Scientist: How does a nanobody grip a patch of greasy strand side chains bordered by polar loops? The target is a cupin type-2 domain-containing protein from Bacillota.

Target sequence: MQVQLIRPPKPAADGVSAEMIHNCQDMQVVLIQLSPGGALPVSTSSSSVSLQVVSGRCELVAGAEWVEARAGTMWFYPPGEPFGVRATDEPATVLATYAPRP

Starting nanobody: DVQLVESGGGLVQPGGSLRLSCAASESIAGSLFMAWYRQGPGEQRELVAVIFIGGNTNYADSVKGRFTISRDNAKNMVYLLMSNLRPEDTAVYYCNRDFADPWGQGTQVTVSS

Computed backbone of the complex, before any changes:
Amino acid sequence: MQVQLIRPPKPAADGVSAEMIHNCQDMQVVLIQLSPGGALPVSTSSSSVSLQVVSGRCELVAGAEWVEARAGTMWFYPPGEPFGVRATDEPATVLATYAPRP
Amino acid sequence: DVQLVESGGGLVQPGGSLRLSCAASESIAGSLFMAWYRQGPGEQRELVAVIFIGGNTNYADSVKGRFTISRDNAKNMVYLLMSNLRPEDTAVYYCNRDFADPWGQGTQVTVSS
Repeated sequence: MQVQLIRPPKPAADGVSAEMIHNCQDMQVVLIQLSPGGALPVSTSSSSVSLQVVSGRCELVAGAEWVEARAGTMWFYPPGEPFGVRATDEPATVLATYAPRP
Repeated sequence: DVQLVESGGGLVQPGGSLRLSCAASESIAGSLFMAWYRQGPGEQRELVAVIFIGGNTNYADSVKGRFTISRDNAKNMVYLLMSNLRPEDTAVYYCNRDFADPWGQGTQVTVSS
């Protein structure tokens, strides 16, 4: 068992940042910090993906639409389903989980 | 879809060095993660190194201190400089963008005396 504490992110100076939280064969977890206008571009994976908004406000891909999400929102994408997140006028911190590791 | 083309692999003796290159068909300037994975015979693909959009990096413990990932956004290139190679580094090495599809064909690295 490993314990990870997610700290409030430092403000991104001029863009987006990310860090590895956990990495093993069964899952890969990254924390993404988005400034306004930053994004994880829409993509697919052979892994299942979850995107959880840890703080702030952003939009998540839902089929052909972008849907507003805020802290506490968690979205699950099965293999092959397009996933993505974008910050609009506020910064956001998003936890992305890939299962299994891509 | 972006295409990722890995190159620079080959046969090298233990203790040797190689530099792998990954050419992307689209701009990587907005890519949050550029990564190198590797897969040995009969093994699962494992993450070797990541360089994040902000320039910070993360390495597997088995390669820390020996491998260096870098990215050149202007040229749409990602590199993996491998030093002090060991037989257990033998694998097909894959470049990846944003931990997502698609994957390239990879480049074979073989470390053998």

Colleague: All structures and outcomes here are computed, not measured. Numbering is sequential along each chain, not by an antibody scheme. Initially, the binder's Leu32, Phe33, Phe52 and Phe99 cover the greasy patch, while its Asp101 hydrogen-bonds to the target's Thr44.

Scientist: Would changing binder serine 31 to isoleucine and aspartate 98 to asparagine weaken binding?

Colleague: No, it is predicted to bind better, and both substitutions are kept. Neither side chain at 31 steadily touches the target. In CDR3, Asn98 retains the contact with target Leu40 and adds a backbone hydrogen bond to target Tyr98. Shedding charge beside leucine may help, but this round cannot separate the substitutions.

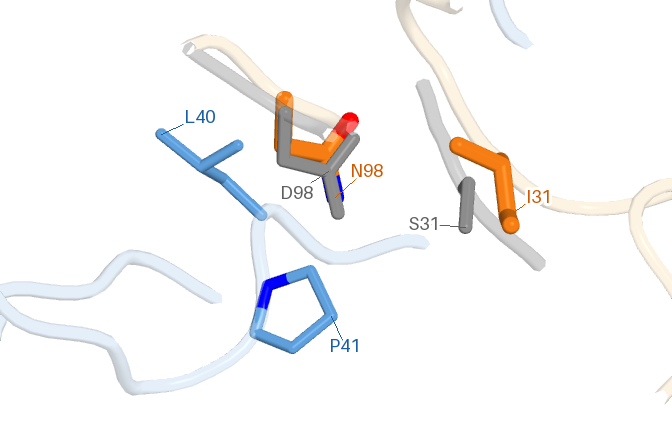
Aspartate 98 to asparagine and serine 31 to isoleucine near target Leu40 and Pro41, with old side chains gray, new ones orange and target residues blue. Here and below, any dashes link polar atoms that lie close in one sampled model; only those that persist from model to model count as bonds in the text.

Scientist: If we introduced phenylalanine 33 to tyrosine, should we expect improvement?

Colleague: No, expect a steep decline. Phe33 in CDR1 lies against target Ala18, Val30, Ile32 and Leu40, and with tyrosine no reliable complex emerges. Those hydrocarbon side chains probably leave a hydroxyl without a partner.

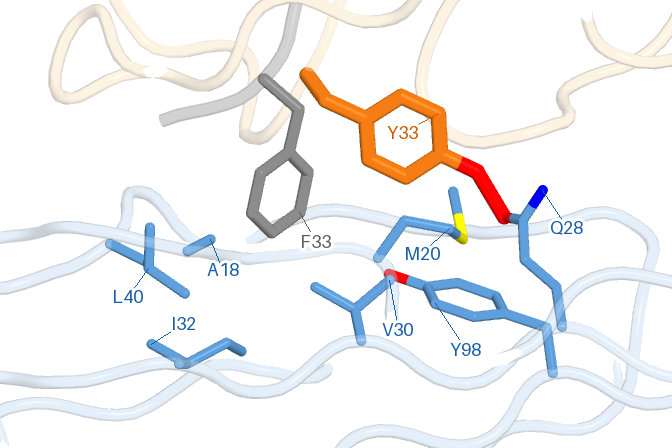
Phenylalanine 33 to tyrosine, with target Ala18, Val30, Ile32 and Leu40.

Scientist: Does asparagine 98 to phenylalanine impair binding?

Colleague: Yes, predicted binding is severely impaired. Asparagine reaches target Leu40 and Tyr98, whereas the variant finds no convincing placement. A rigid ring may be too bulky here.

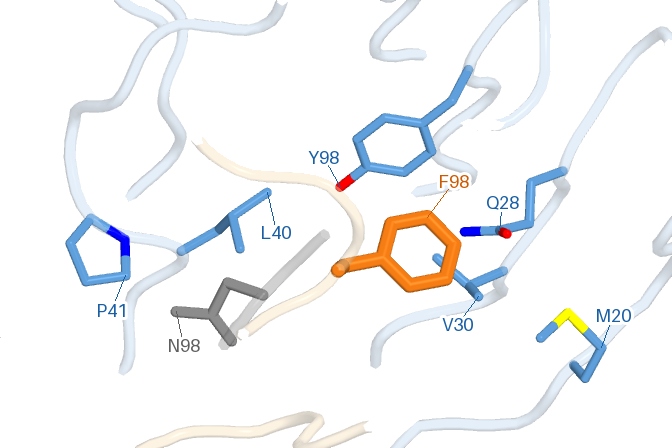
Asparagine 98 to phenylalanine, laid onto the earlier pose near target Leu40 and Tyr98.

Scientist: Would phenylalanine 33 to tyrosine plus phenylalanine 99 to valine bind less well than the running best?

Colleague: Yes, far less well in the prediction, with no dependable pose. Valine removes the CDR3 ring touching target Val30 and Tyr98, but Tyr33 alone already does comparable harm, so valine's effect is unknown.

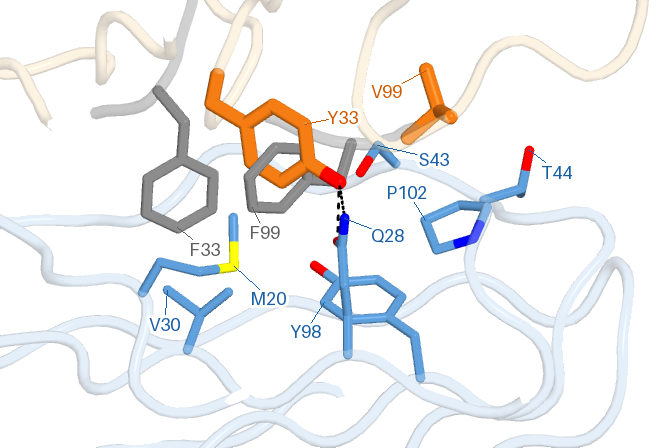
Phenylalanine 33 to tyrosine and phenylalanine 99 to valine, with target Met20, Val30 and Tyr98.

Scientist: Should we expect a gain from phenylalanine 33 to alanine?

Colleague: No, expect a decline. Alanine makes none of the ring's contacts, although binder Phe99 picks up target Met20. Leaving this space empty seems costly, though less so than adding a hydroxyl.

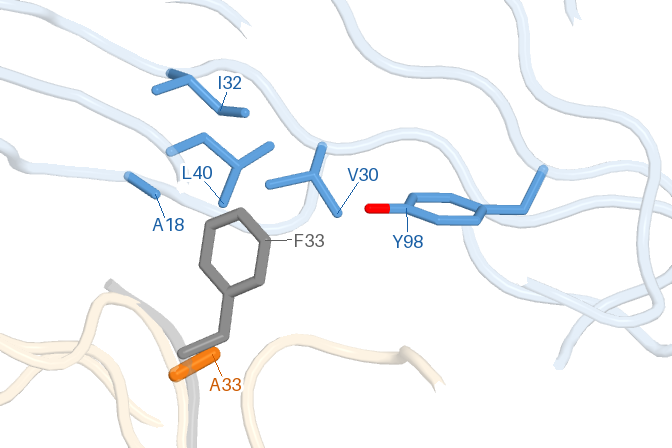
Phenylalanine 33 to alanine, with target Ala18, Val30, Ile32 and Leu40.

Scientist: Do leucine 32 to tyrosine and phenylalanine 99 to tyrosine impair binding?

Colleague: Yes, heavily, by prediction. Leu32 in CDR1 nestles against target Val16, Ile32 and Leu40, and Phe99 against Val30 and Tyr98, but the variant cannot be placed reliably. Either tyrosine could be crowding a nonpolar contact.

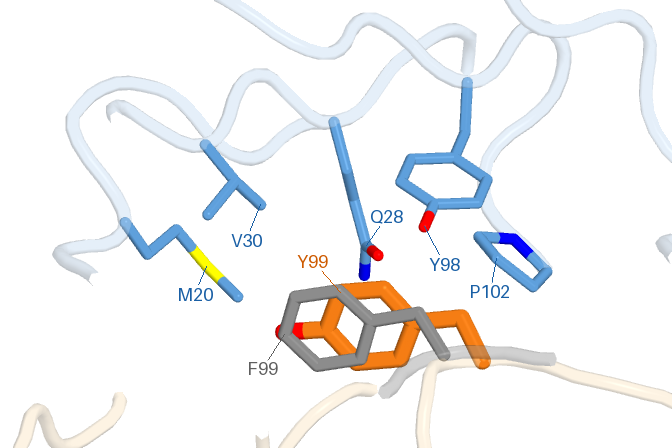
Phenylalanine 99 to tyrosine, with target Met20, Val30 and Tyr98.

Scientist: Would phenylalanine 52 to leucine bind less well?

Colleague: Yes, predicted binding is much weaker. This CDR2 ring spans target Ala18, Glu19, Met20 and Val30, and leucine yields no settled arrangement. Being greasy apparently isn't enough without the broad, flat shape.

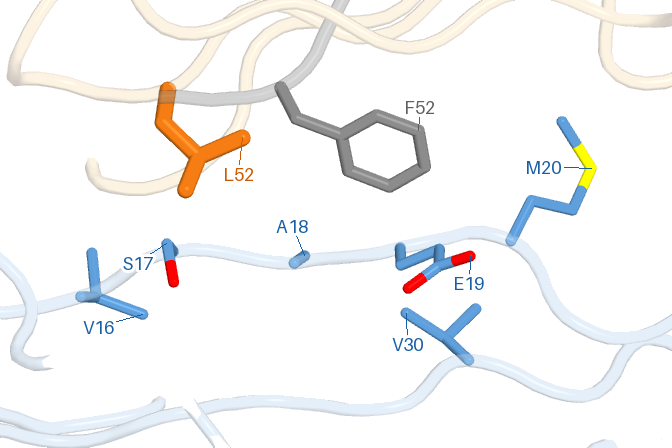
Phenylalanine 52 to leucine, with target Ala18, Glu19, Met20 and Val30.

Scientist: If we introduced asparagine 56 to tyrosine and asparagine 98 to isoleucine, should the binder improve?

Colleague: No, expect a large decline, with no trustworthy complex. Asn56 in CDR2 hydrogen-bonds to the backbone of target Ala18, and Asn98 meets Leu40 and Tyr98. Both small amides go at once, so neither can be singled out.

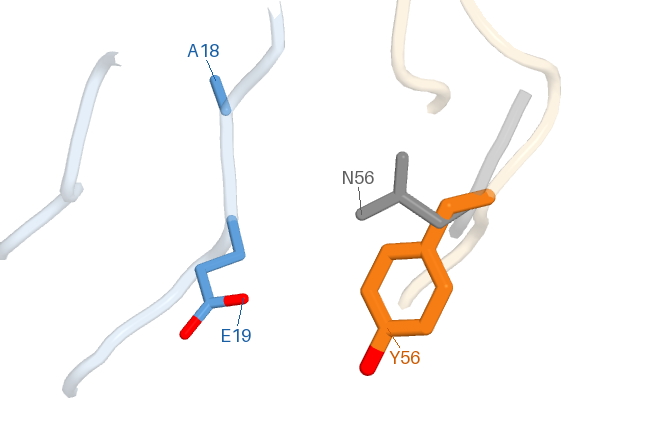
Asparagine 56 to tyrosine, laid onto the earlier pose near target Ala18 and Glu19.

Scientist: Does asparagine 58 to tryptophan impair binding?

Colleague: No, it improves predicted binding and joins the running best. At this CDR2 position, asparagine touches only target Met20, while tryptophan also reaches Asn23, plausibly burying more surface. Elsewhere, binder Tyr37 gains target Pro102 and binder Phe52 loses Val30.

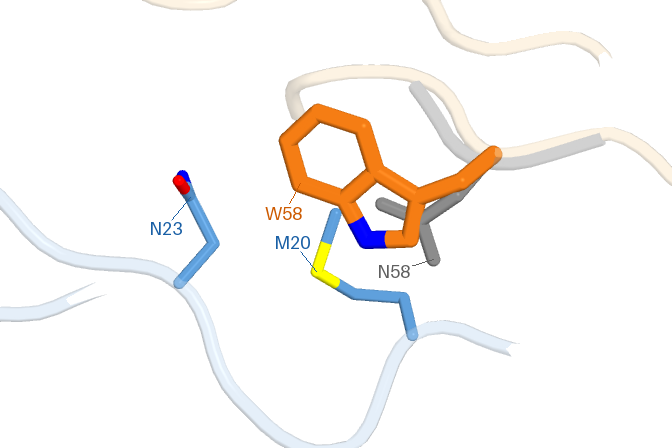
Asparagine 58 to tryptophan, with target Met20 and Asn23.

Scientist: Would phenylalanine 52 to tyrosine bind less well than the running best?

Colleague: Yes, far less well, the prediction suggests. Phenylalanine rests along target Ala18 through Met20, but tyrosine gives no credible pose. Taken with leucine, this implies a close fit with little room for a hydroxyl.

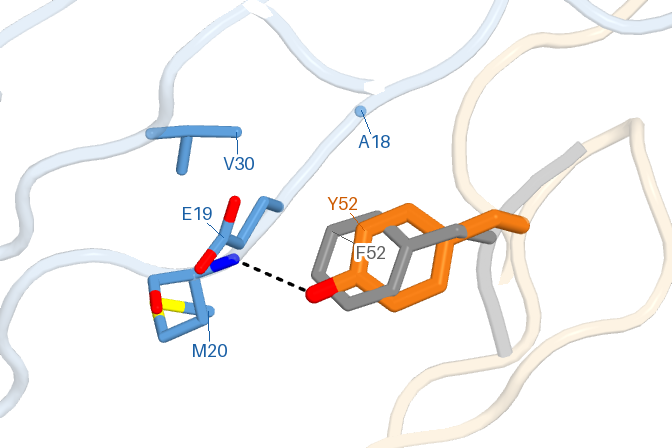
Phenylalanine 52 to tyrosine, with target Ala18, Glu19 and Met20.

Scientist: Should we expect improvement from returning asparagine 98 to aspartate?

Colleague: No, expect a sharp decline. Asn98 now touches just target Leu40, and with aspartate the pose becomes uncertain. Charge beside leucine may be unfavorable, yet the starting design docks with aspartate, so the contacts don't explain the severity.

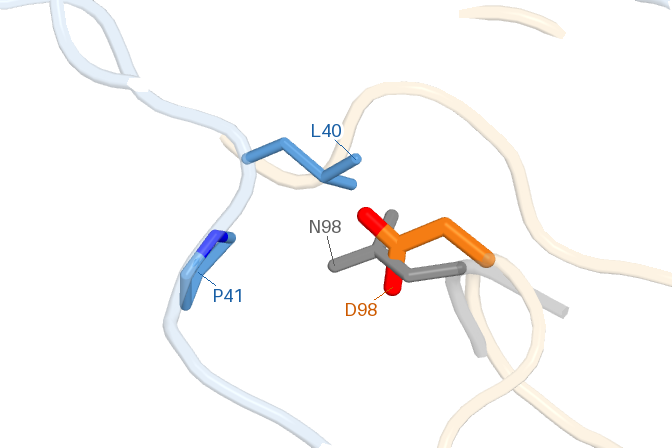
Asparagine 98 to aspartate, laid onto the earlier pose near target Leu40 and Pro41.

Scientist: Does aspartate 101 to isoleucine impair binding?

Colleague: Yes, modelled binding is badly impaired. This CDR3 aspartate holds target Thr44 through backbone and side-chain hydrogen bonds. Isoleucine meets Ser46 instead, the binder shifts, and its Phe33 leaves target Ala18, Val30 and Ile32. The polar anchor seems to position the whole interface.

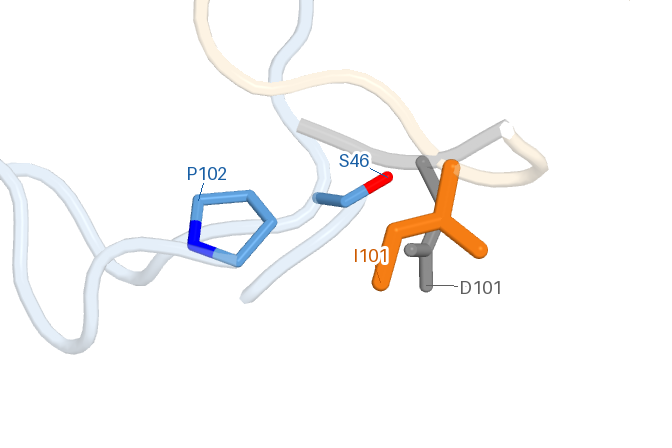
Aspartate 101 to isoleucine near target Ser46 and Pro102, with the old binder laid onto the new pose.

Scientist: Would asparagine 98 to glutamine bind less well?

Colleague: No, it is predicted to bind better, and is carried forward. Glutamine keeps target Leu40 and restores the backbone hydrogen bond to target Tyr98. Binder Phe99 gains Met20, although Phe33 loses Ala18, Ile32 and Leu40. A longer, flexible neutral amide may let CDR3 settle more comfortably.

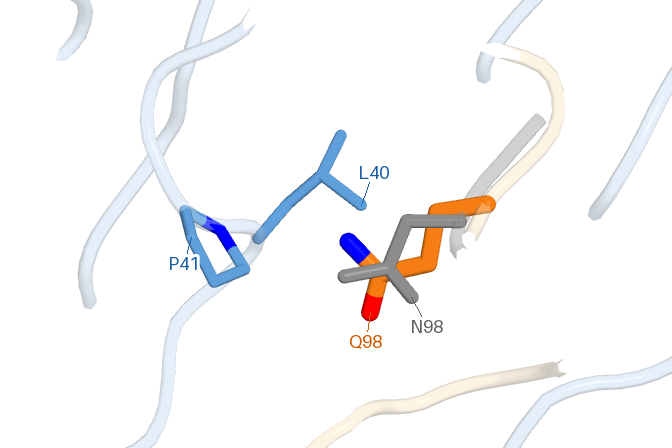
Asparagine 98 to glutamine, with target Leu40 and Pro41.

Scientist: If we introduced arginine 97 to tyrosine, should we expect a gain?

Colleague: No, expect a decline. This CDR3 arginine only grazes target Ser43, and tyrosine merely brushes Pro41 and Ser43. Such faint contacts don't explain the loss.

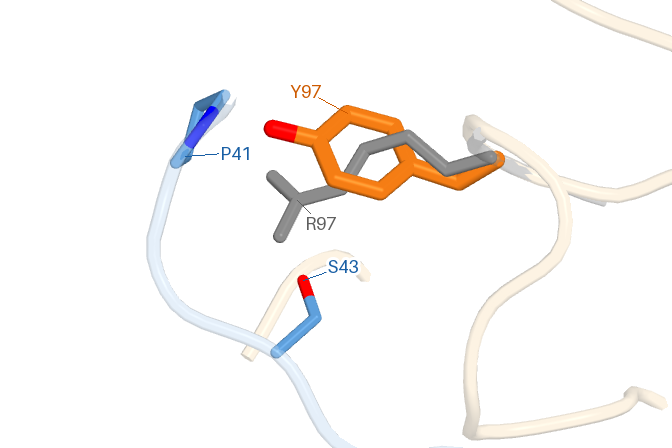
Arginine 97 to tyrosine, with target Pro41 and Ser43.

Scientist: Does asparagine 56 to arginine impair binding?

Colleague: Yes, predicted binding is impaired. The hydrogen bond to target Ala18's backbone gives way to a salt bridge with Glu19. A flexible charge pair, competing with water, may be worth less than that short bond.

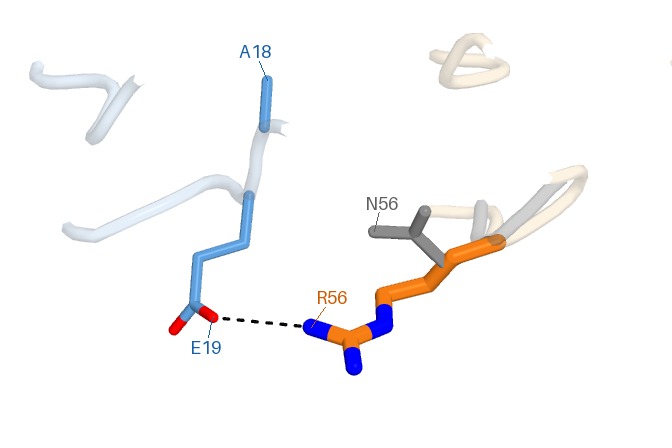
Asparagine 56 to arginine, with target Ala18 and Glu19.

Scientist: Would tryptophan 58 to serine bind less well than the running best?

Colleague: Yes, less well by prediction. Serine keeps target Met20 but loses Asn23. Like asparagine, it seems too small to cover both.

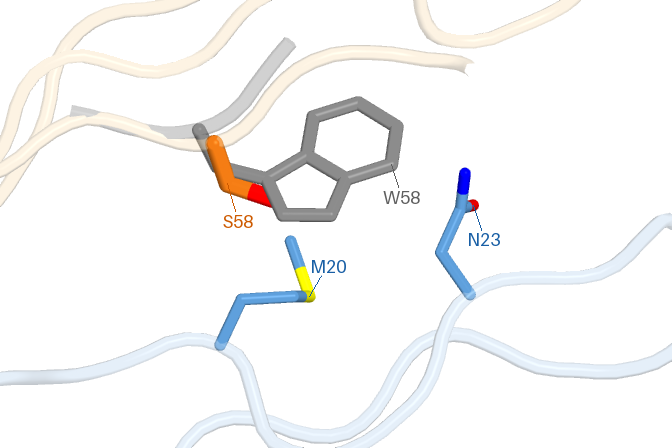
Tryptophan 58 to serine, with target Met20 and Asn23.

Scientist: Which design comes out best overall?

Colleague: The one carrying Ile31, Trp58 and Gln98. It is predicted to bind far better than the start, with moderate confidence in its interface.

Final nanobody: DVQLVESGGGLVQPGGSLRLSCAASESIAGILFMAWYRQGPGEQRELVAVIFIGGNTWYADSVKGRFTISRDNAKNMVYLLMSNLRPEDTAVYYCNRQFADPWGQGTQVTVSS

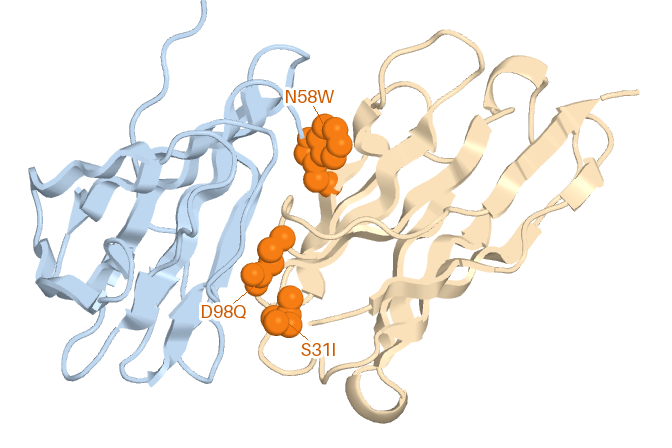
The whole final complex, with the target pale blue, the binder pale orange and side chains that differ from the start as orange spheres.

Scientist: So what does this target want from a binder?

Colleague: The predictions favor phenylalanine at binder positions 33 and 52, against target Val30 and Ala18 through Met20, and tryptophan at 58 across Met20 and Asn23. Leu32 and Phe99 complete the greasy core, though neither is varied alone. They also favor Asn56 against the strand backbone, Asp101 anchoring the Thr44 loop, and a neutral amide, preferably glutamine, at 98 beside Leu40. They argue against adding hydroxyls or shrinking side chains at 33 and 52, small residues at 58, aspartate or phenylalanine at 98, tyrosine at 97, and trading the hydrogen bonds at 56 and 101 for a salt bridge or a greasy contact.